# Lecture notes: a nanobody against a phage transcription repressor

The target is a phage transcription repressor from *Lactococcus*, or possibly one domain of it. The binder is a nanobody (VHH).

Target sequence: MDTQEHRAIIAANIKKYLQMSGIKQKDFASKIGIVPSTLSDYLNMRITPSQGVIQKMADILGVEKSDIDTTYKNKLSLNLDRLIDEALFYKKEIIEEKDREFFKKTLDAYFHSKNKN

Starting nanobody: QVQLQESGGGLVQAGGSLRLSCAASGTISSIRAIGWYRQAPGKQREWVAGILSDGDTDYADFVKGRFTISRDNAKNTVFLQMNSLKPEDTAVYYCNRGYYAPNLAGRPWGKGTQVTVSS

Predicted structure:
């Protein structure tokens, strides 16, 4: 259901890093090992890059895969976010909205500190 | 967090050789891609060579056949062997993460190592 949104996120991040680095699309495609039309398909959200291609992009740019495919990072966080949002109890304690916000902020801080300081 | 530090620069006559070192503060094999870059006064930083953790290498056209990038995981170091140096190779040389991206904004850069090639 979120396939087009996923493609849009990846395409936006690729475009961002190409602009920040000044690398031309043709040169980027060559370094990845794909033809320029395949890169165009990624940028225009016609296909989804494989995780292997995303890793090559990350290696070229010197960033992490999760900087390009932020849904990977978001999916890990979203599973916990969904569990927290739907949680009513922890053992015998009633979980309130302020507790949920605190848990989410704590998790965000933890994973930000853990991931690539 | 692995930090990278450049060394090995100096003054050399045209036709000479230098070997630059990129030493890691942690385990260098945890960095999948490392590049050498250079910046001459008044110019933008440009990519020189890159090496992946699997040993694959690539070079800018202006250094092919003269420069060799290599990785020694036991020494936690990436090297740039520069042969047949020319005055136009004069620049500050940097190593950093990435295989081809000399100008990615927000990335920290080291102090670099000065290479000066006299004619």
């Amino acid at each position: 259901m979120d396939t087009q949104e996923h493609r849009a996120i990846i395409a936006a991040n690729i475009k961002k890093y190409l602009q920040m680095s000044g690398i031309k699309q043709k040169d980027f495609a060559s370094k990845i090992g794909i033809v320029p039309s395949t890169l165009s398909d990624y940028l225009n959200m016609r296909i989804t890059p494989s995780q292997g291609v995303i890793q090559k992009m990350a290696d070229i740019l010197g960033v992490e895969k999760s900087d390009i495919d932020t849904t990977y990072k978001n999916k890990l966080s979203l599973n916990l976010d969904r569990l927290i949002d739907e949680a009513l109890f922890y053992k015998k304690e009633i979980i309130e909205e302020k507790d949920r916000e605190f848990f989410k902020k704590t998790l965000d801080a933890y994973f930000h500190s853990k991931n690539k300081n | 967090q692995v930090q990278l530090q450049e060394s090995g620069g100096g003054l050399v006559q045209a036709g000479g050789s230098l070997r630059l070192s990129c030493a890691a503060s942690g385990t260098i094999s945890s960095i999948r891609a490392i590049g050498w870059y250079r910046q001459a006064p008044g110019k933008q930083r440009e990519w020189v060579a890159g090496i992946l953790s699997d040993g694959d290498t690539d070079y800018a056209d202006f250094v092919k056949g003269r420069f060799t990038i290599s990785r020694d995981n036991a020494k936690n170091t990436v090297f740039l062997q520069m042969n047949s140096l020319k005055p136009e190779d004069t620049a500050v040389y940097y190593c950093n993460r990435g295989y081809y991206a000399p100008n990615l904004a927000g990335r920290p850069w080291g102090k670099g190592t000065q290479v000066t090639v006299s004619s």

Nothing here was measured at the bench: the structures and the effects on binding are all model predictions.

In the starting model, the nanobody sat on target helix residues including Y17, M20, K31, Q55 and D59 to L61, and on the loop residues I23 and G62. The surface was mixed. D59 is acidic, K31 is basic, and M20, I60 and L61 are greasy. From CDR1, binder R32 formed a salt bridge with D59, and A33 packed on the same residue. From CDR2, L52 also packed on D59, while D58 paired with K31. CDR3 supplied the rest, from Y99 through R107.

Each mutant below is compared with the parent, meaning the best design so far.

## 1. Y99->W / Y100->R

Both changes fell in CDR3. Binder Y99 packed on target I60 and shared backbone hydrogen bonds with D59 and I60. Its neighbor Y100 packed on target I23 and K31 and had its own backbone bond to I60.

Computed Y99->W / Y100->R vs. the parent: strongly negative for binding. The parent was kept. The model could not settle on a reliable placement for the mutant. One likely factor is that R100 brought positive charge toward the target's K31, which is also positive.

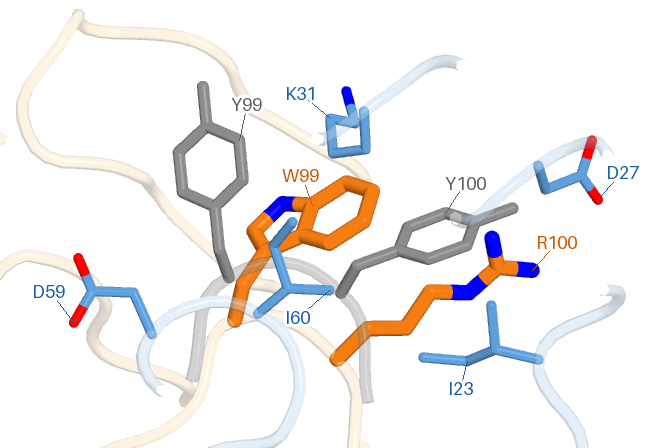
Y99->W / Y100->R, with the old side chains in gray, the new ones in orange and target residues I23, D27, K31, D59 and I60 in blue. Each close-up shows one of several predicted models, with close polar atoms joined by dashes; the text goes by what most predictions agree on, which may be fewer bonds.

## 2. R32->P / G98->L

Binder R32, in CDR1, packed on target Q55 and D59 and formed a salt bridge with D59. G98, in CDR3, made only slight contact with target residues 59 to 62.

If R32->P / G98->L is applied to the binder, the model expects binding to go down by a wide margin. The parent stayed in place. No dependable pose emerged. Proline carries no charge, so the salt bridge with D59 could not form, which probably hurt. The pair does not show how much G98->L added.

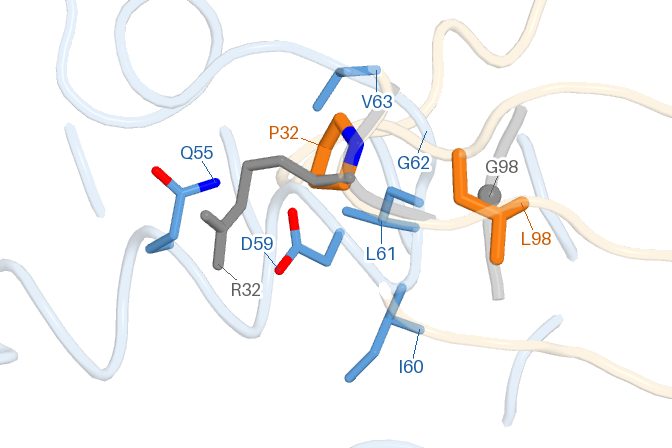
R32->P / G98->L laid onto the parent's pose, with target Q55, D59, I60, L61, G62 and V63.

## 3. R32->M / R107->I

R32 was changed again, this time with R107 in CDR3, whose side chain hydrogen-bonded to the backbone of target L61 and G62.

Mutation: R32->M / R107->I; predicted binding call: weakened relative to the parent, which was retained. The mutant's interface could not be modelled with any certainty. Both changes swapped a charged side chain for a greasy one, so the loss of polar contacts is a reasonable inference.

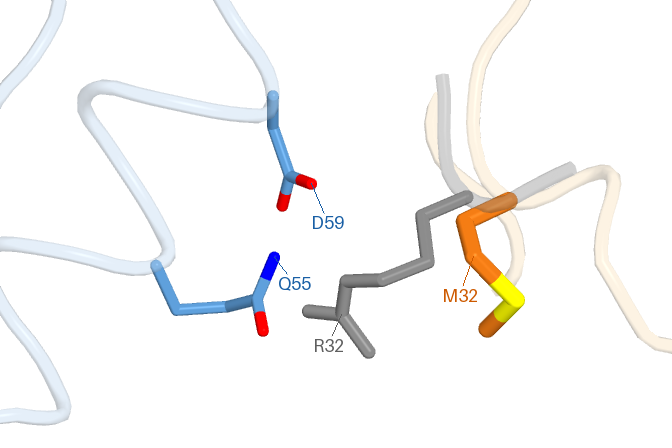
R32->M laid onto the parent's pose, with target Q55 and D59.

## 4. A105->K

This mutant carried a single change. Binder A105, late in CDR3, only grazed target M20.

In the event of A105->K, predicted affinity for the target increases. The mutant became the new parent. K105 was modelled with a backbone hydrogen bond to M20. Its side chain had no listed contact, so the contacts only partly explain the gain.

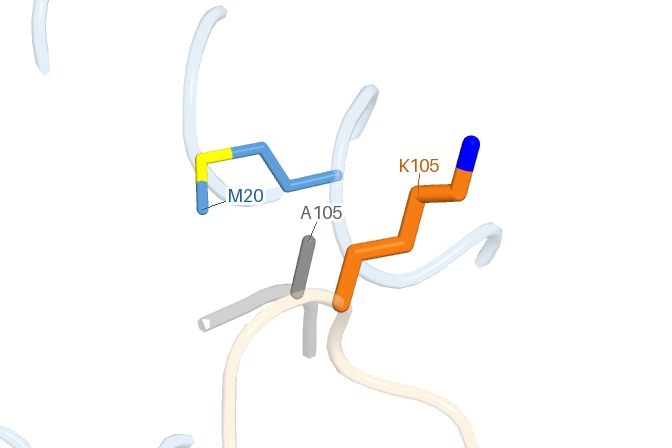
A105->K beside target M20.

## 5. G98->A / Y99->H

Binder G98 still lay lightly against target residues 59 to 62, and Y99 still packed on I60 with backbone bonds to D59 and I60.

Computed G98->A / Y99->H vs. the parent: strongly negative for binding. The changes were dropped. The model gave no trustworthy position for either new residue. Histidine is smaller and more polar than tyrosine, which may suit I60 less well, but the two changes were not separated.

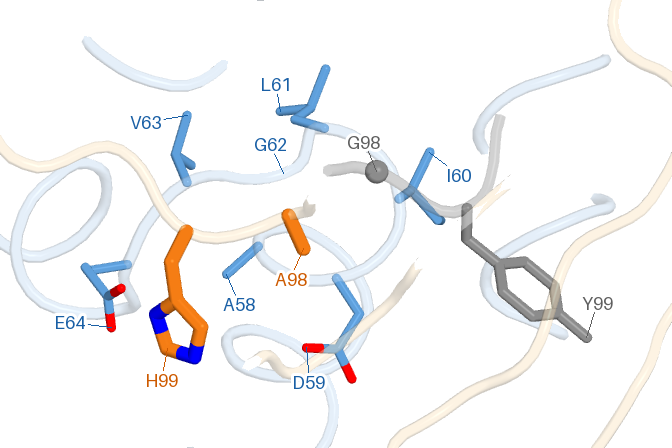
G98->A / Y99->H laid onto the parent's pose, with target A58, D59, I60, L61, G62, V63 and E64.

## 6. G98->L / Y100->F

G98->L returned with a new partner. Binder Y100 now packed on target I23, K31 and I60, and kept its backbone bond to I60.

If G98->L / Y100->F is applied to the binder, predicted binding goes down sharply. The parent was unchanged. Again the placement was unreliable. Leucine is much bulkier than glycine, and there may have been little room for it so close to the target.

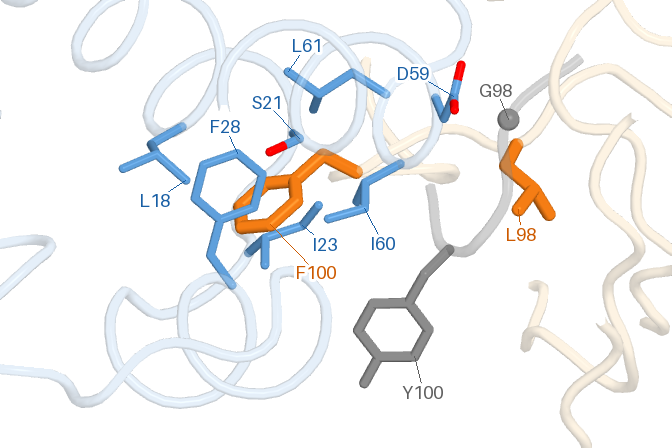
G98->L / Y100->F laid onto the parent's pose, with target L18, S21, I23, F28, D59, I60 and L61.

## 7. A33->G / L104->F

Binder A33, in CDR1, packed on target D59. L104, in CDR3, packed on M20 and S21.

Mutation: A33->G / L104->F; predicted binding call: greatly improved relative to the parent. Both changes were carried forward. F104 now reached target Y17, M20, S21, L61 and V63, while G33 made only faint contact with D59. Binder L52 also picked up packing on K56. The larger aromatic ring plausibly covered more of the greasy surface, though the share due to A33->G is unknown.

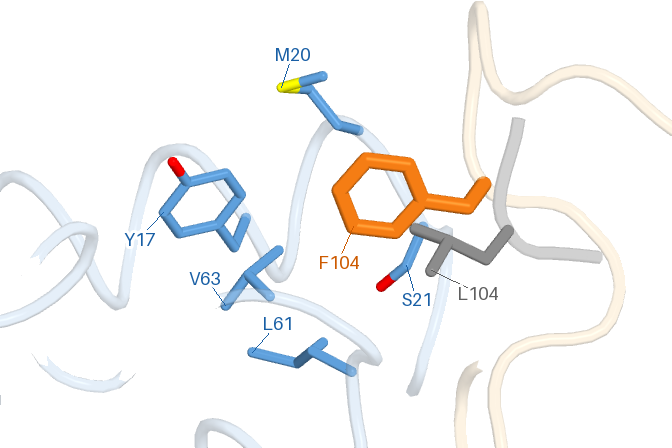
L104->F with target Y17, M20, S21, L61 and V63.

## 8. L52->R / R107->V

Binder L52, in CDR2, packed on target K56 and D59. R107 hydrogen-bonded to the backbone of L61 and G62 and packed on G62.

In the event of L52->R / R107->V, affinity for the target is predicted to decrease by a large amount. The parent held. The pose was too uncertain to read contacts from. Valine cannot hydrogen-bond through its side chain, so R107's bonds were probably lost.

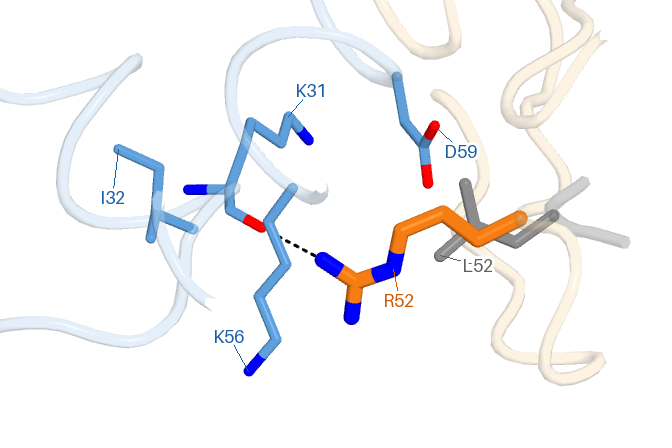
L52->R with target K31, I32, K56 and D59.

## 9. L52->Y / R107->Q

The same two binder positions changed, with the same parent contacts: L52 on K56 and D59, R107 on L61 and G62.

Computed L52->Y / R107->Q vs. the parent: strongly negative for binding. Neither change was kept, and no reliable interface was found. Glutamine can hydrogen-bond but is shorter than arginine and uncharged, so it was probably a poor substitute.

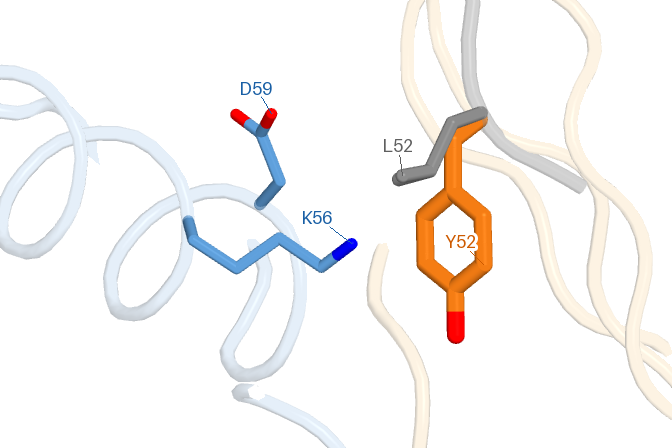
L52->Y laid onto the parent's pose, with target K56 and D59.

## 10. F104->L / R107->W

This mutant restored the original leucine at 104, where F104 packed on target Y17, M20, S21, L61 and V63. It also replaced R107, with its bonds to L61 and G62.

If F104->L / R107->W is applied to the binder, the model has binding going down heavily. The parent survived. L104 lost V63, and W107 merely brushed G62, with no hydrogen bonds. K105 gained a salt bridge with target D67 but lost its backbone bond to M20. The missing R107 bonds are a likely part of the cost.

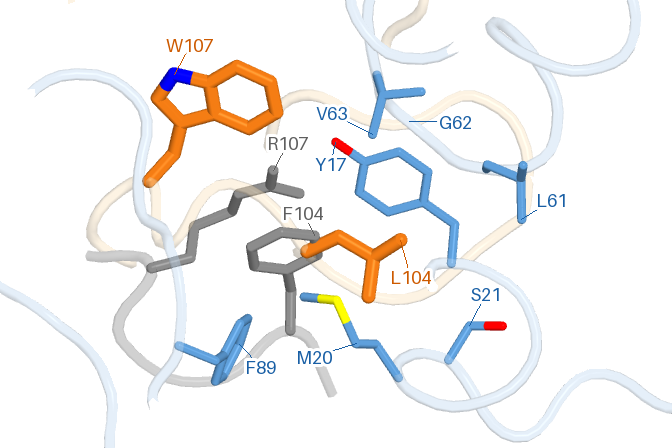
F104->L / R107->W, with the old binder laid onto the new pose and target Y17, M20, S21, L61, G62, V63 and F89.

## 11. R107->K

Here R107 changed alone, so the result belongs to this position. The arginine side chain bonded to the backbone of target L61 and G62 and packed on G62.

Mutation: R107->K; predicted binding call: much weakened relative to the parent, which was kept. K107 held its bond to L61 but lost both the bond and the packing at G62. Positive charge alone was apparently not enough.

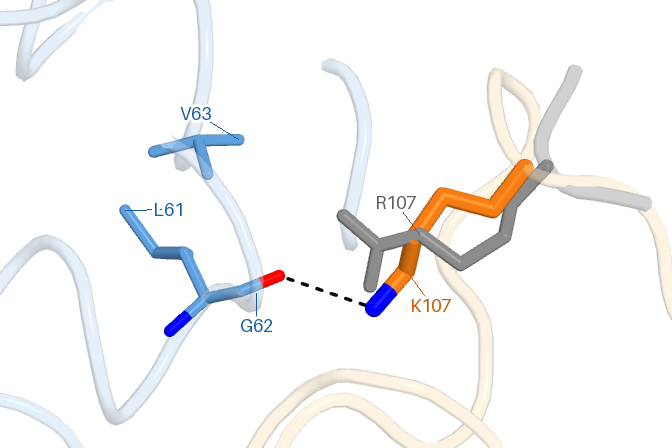
R107->K with target L61, G62 and V63.

## 12. A101->I / K105->I

Binder A101, in CDR3, packed on target L61. K105 packed on M20 and shared a backbone hydrogen bond with it.

In the event of A101->I / K105->I, predicted affinity decreases greatly. The parent remained. I101 packed on S21 as well as L61, and I105 kept the backbone bond to M20. However, F104 lost its packing on L61 and V63. The bulkier I101 may have disturbed that ring.

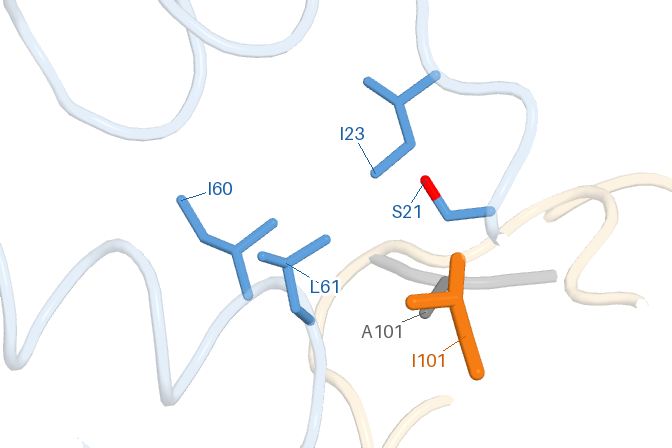
A101->I with target S21, I23, I60 and L61.

## 13. Y99->R / F104->M

Binder Y99 packed on target I60 with backbone bonds to D59 and I60, and F104 covered Y17, M20, S21, L61 and V63.

Computed Y99->R / F104->M vs. the parent: strongly negative for binding. The changes were discarded, and the new contacts could not be modelled reliably. A charged arginine was probably a poor match for greasy I60.

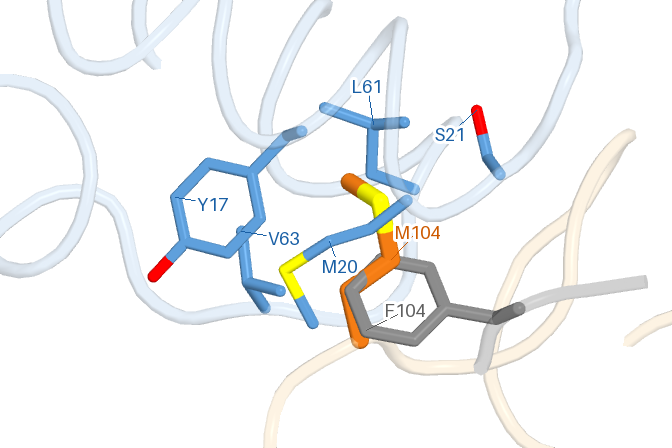
F104->M laid onto the parent's pose, with target Y17, M20, S21, L61 and V63.

## 14. Y100->E / F104->V

Binder Y100 packed on target I23, D27 and K31, with a backbone bond to I60. F104 had the same five neighbors as before.

If Y100->E / F104->V is applied to the binder, predicted binding goes down by a large margin. The parent stood. The model offered no secure pose. Valine is much smaller than phenylalanine and has no ring, so it probably filled the greasy patch poorly.

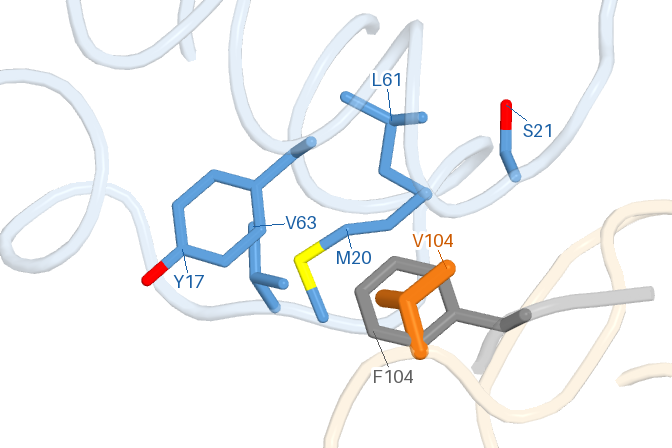
F104->V with target Y17, M20, S21, L61 and V63.

## 15. L52->F / Y99->I

Binder L52 packed on target K56 and D59. Y99 packed on I60 and made backbone bonds to D59 and I60.

Mutation: L52->F / Y99->I; predicted binding call: improved relative to the parent. Both changes were carried forward. F52 packed on D59 and I60, while I99 packed on D59 and kept the backbone bond to I60. Binder G33 and S53 gained hydrogen bonds to D59, but R32 lost its contacts there, salt bridge included. The new bonds may have made up for that loss. The two changes cannot be ranked.

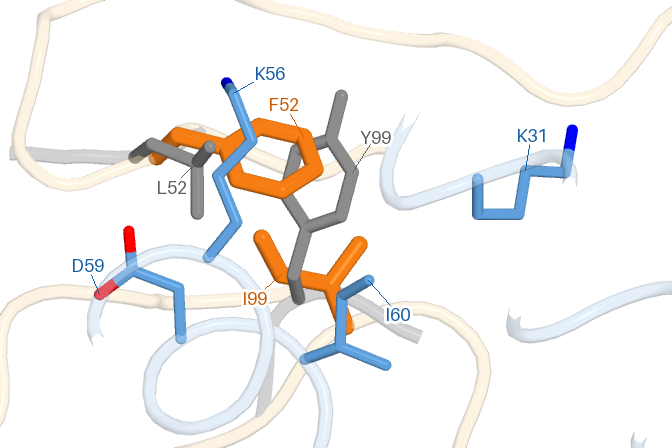
L52->F / Y99->I, with the old binder laid onto the new pose and target K31, K56, D59 and I60.

## 16. I99->K / R107->Q

Binder I99 packed on target D59 with a backbone bond to I60, and R107 held the backbone of L61 and G62.

In the event of I99->K / R107->Q, affinity is predicted to decrease strongly. The parent was kept, and the mutant's pose was not dependable. As before, glutamine probably could not replace arginine's longer, charged side chain.

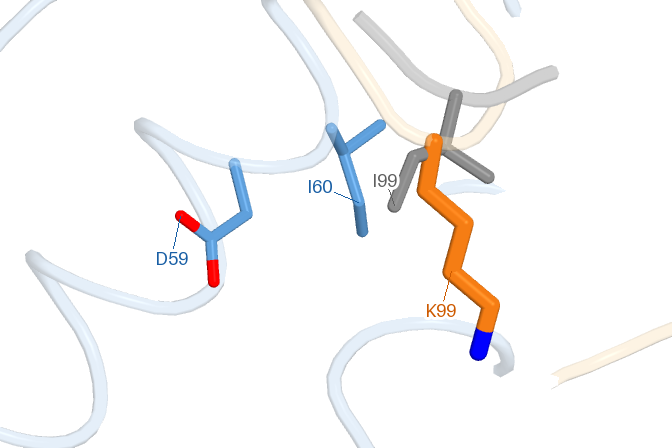
I99->K laid onto the parent's pose, with target D59 and I60.

## 17. G33->A / K105->A

Both changes restored starting residues. Binder G33 made a backbone hydrogen bond to target D59, and K105 made one with M20.

Computed G33->A / K105->A vs. the parent: negative for binding. The parent held. A33 packed on D59 but lost the backbone bond, a plausible cost. A105 kept its bond to M20 and even packed there, so the contacts do not explain any penalty from that change.

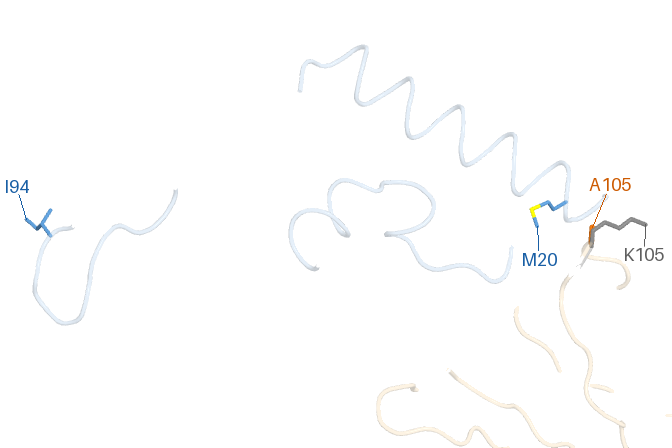
K105->A with target M20 and I94.

## The final design

The best design carried A33->G, L52->F, Y99->I, L104->F and A105->K, and was predicted to bind far better than the start.

Final nanobody: QVQLQESGGGLVQAGGSLRLSCAASGTISSIRGIGWYRQAPGKQREWVAGIFSDGDTDYADFVKGRFTISRDNAKNTVFLQMNSLKPEDTAVYYCNRGIYAPNFKGRPWGKGTQVTVSS

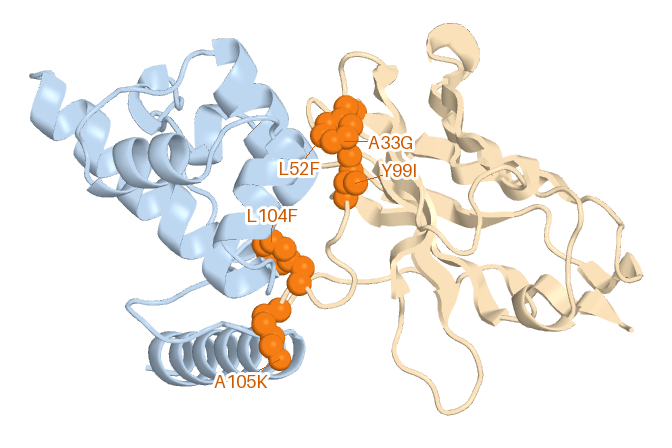
The whole final complex, with the target in pale blue, the binder in pale orange and the side chains that differ from the start as orange spheres.

## What this target wants from a binder

The predictions favor a binder that combines a greasy center with well-placed polar contacts. Position 107 gave the clearest lesson. Every replacement of arginine scored worse, including lysine on its own, so keep the arginine that holds the backbone of target L61 and G62.

At position 104, favor a large aromatic side chain against M20, S21 and L61. Leucine, methionine and valine all did worse in its place, though always alongside another change. At 52 and 99, phenylalanine and isoleucine were favored together near D59 and I60. Charged residues at either position fell in poorly ranked pairs.

Lysine at 105 helped when tested alone, for reasons the contacts leave partly open. Glycine at 33 appeared in a favored pair and allowed a backbone bond to D59. Keep tyrosine at 100 and glycine at 98, since every mutant that altered them did worse, though never with one change alone. Binder D58 paired with K31 at the start and at the end, so an acidic residue there looks worth keeping.

R32 calls for more caution. Replacing it accompanied losses early on, yet the final design no longer relied on its salt bridge with D59.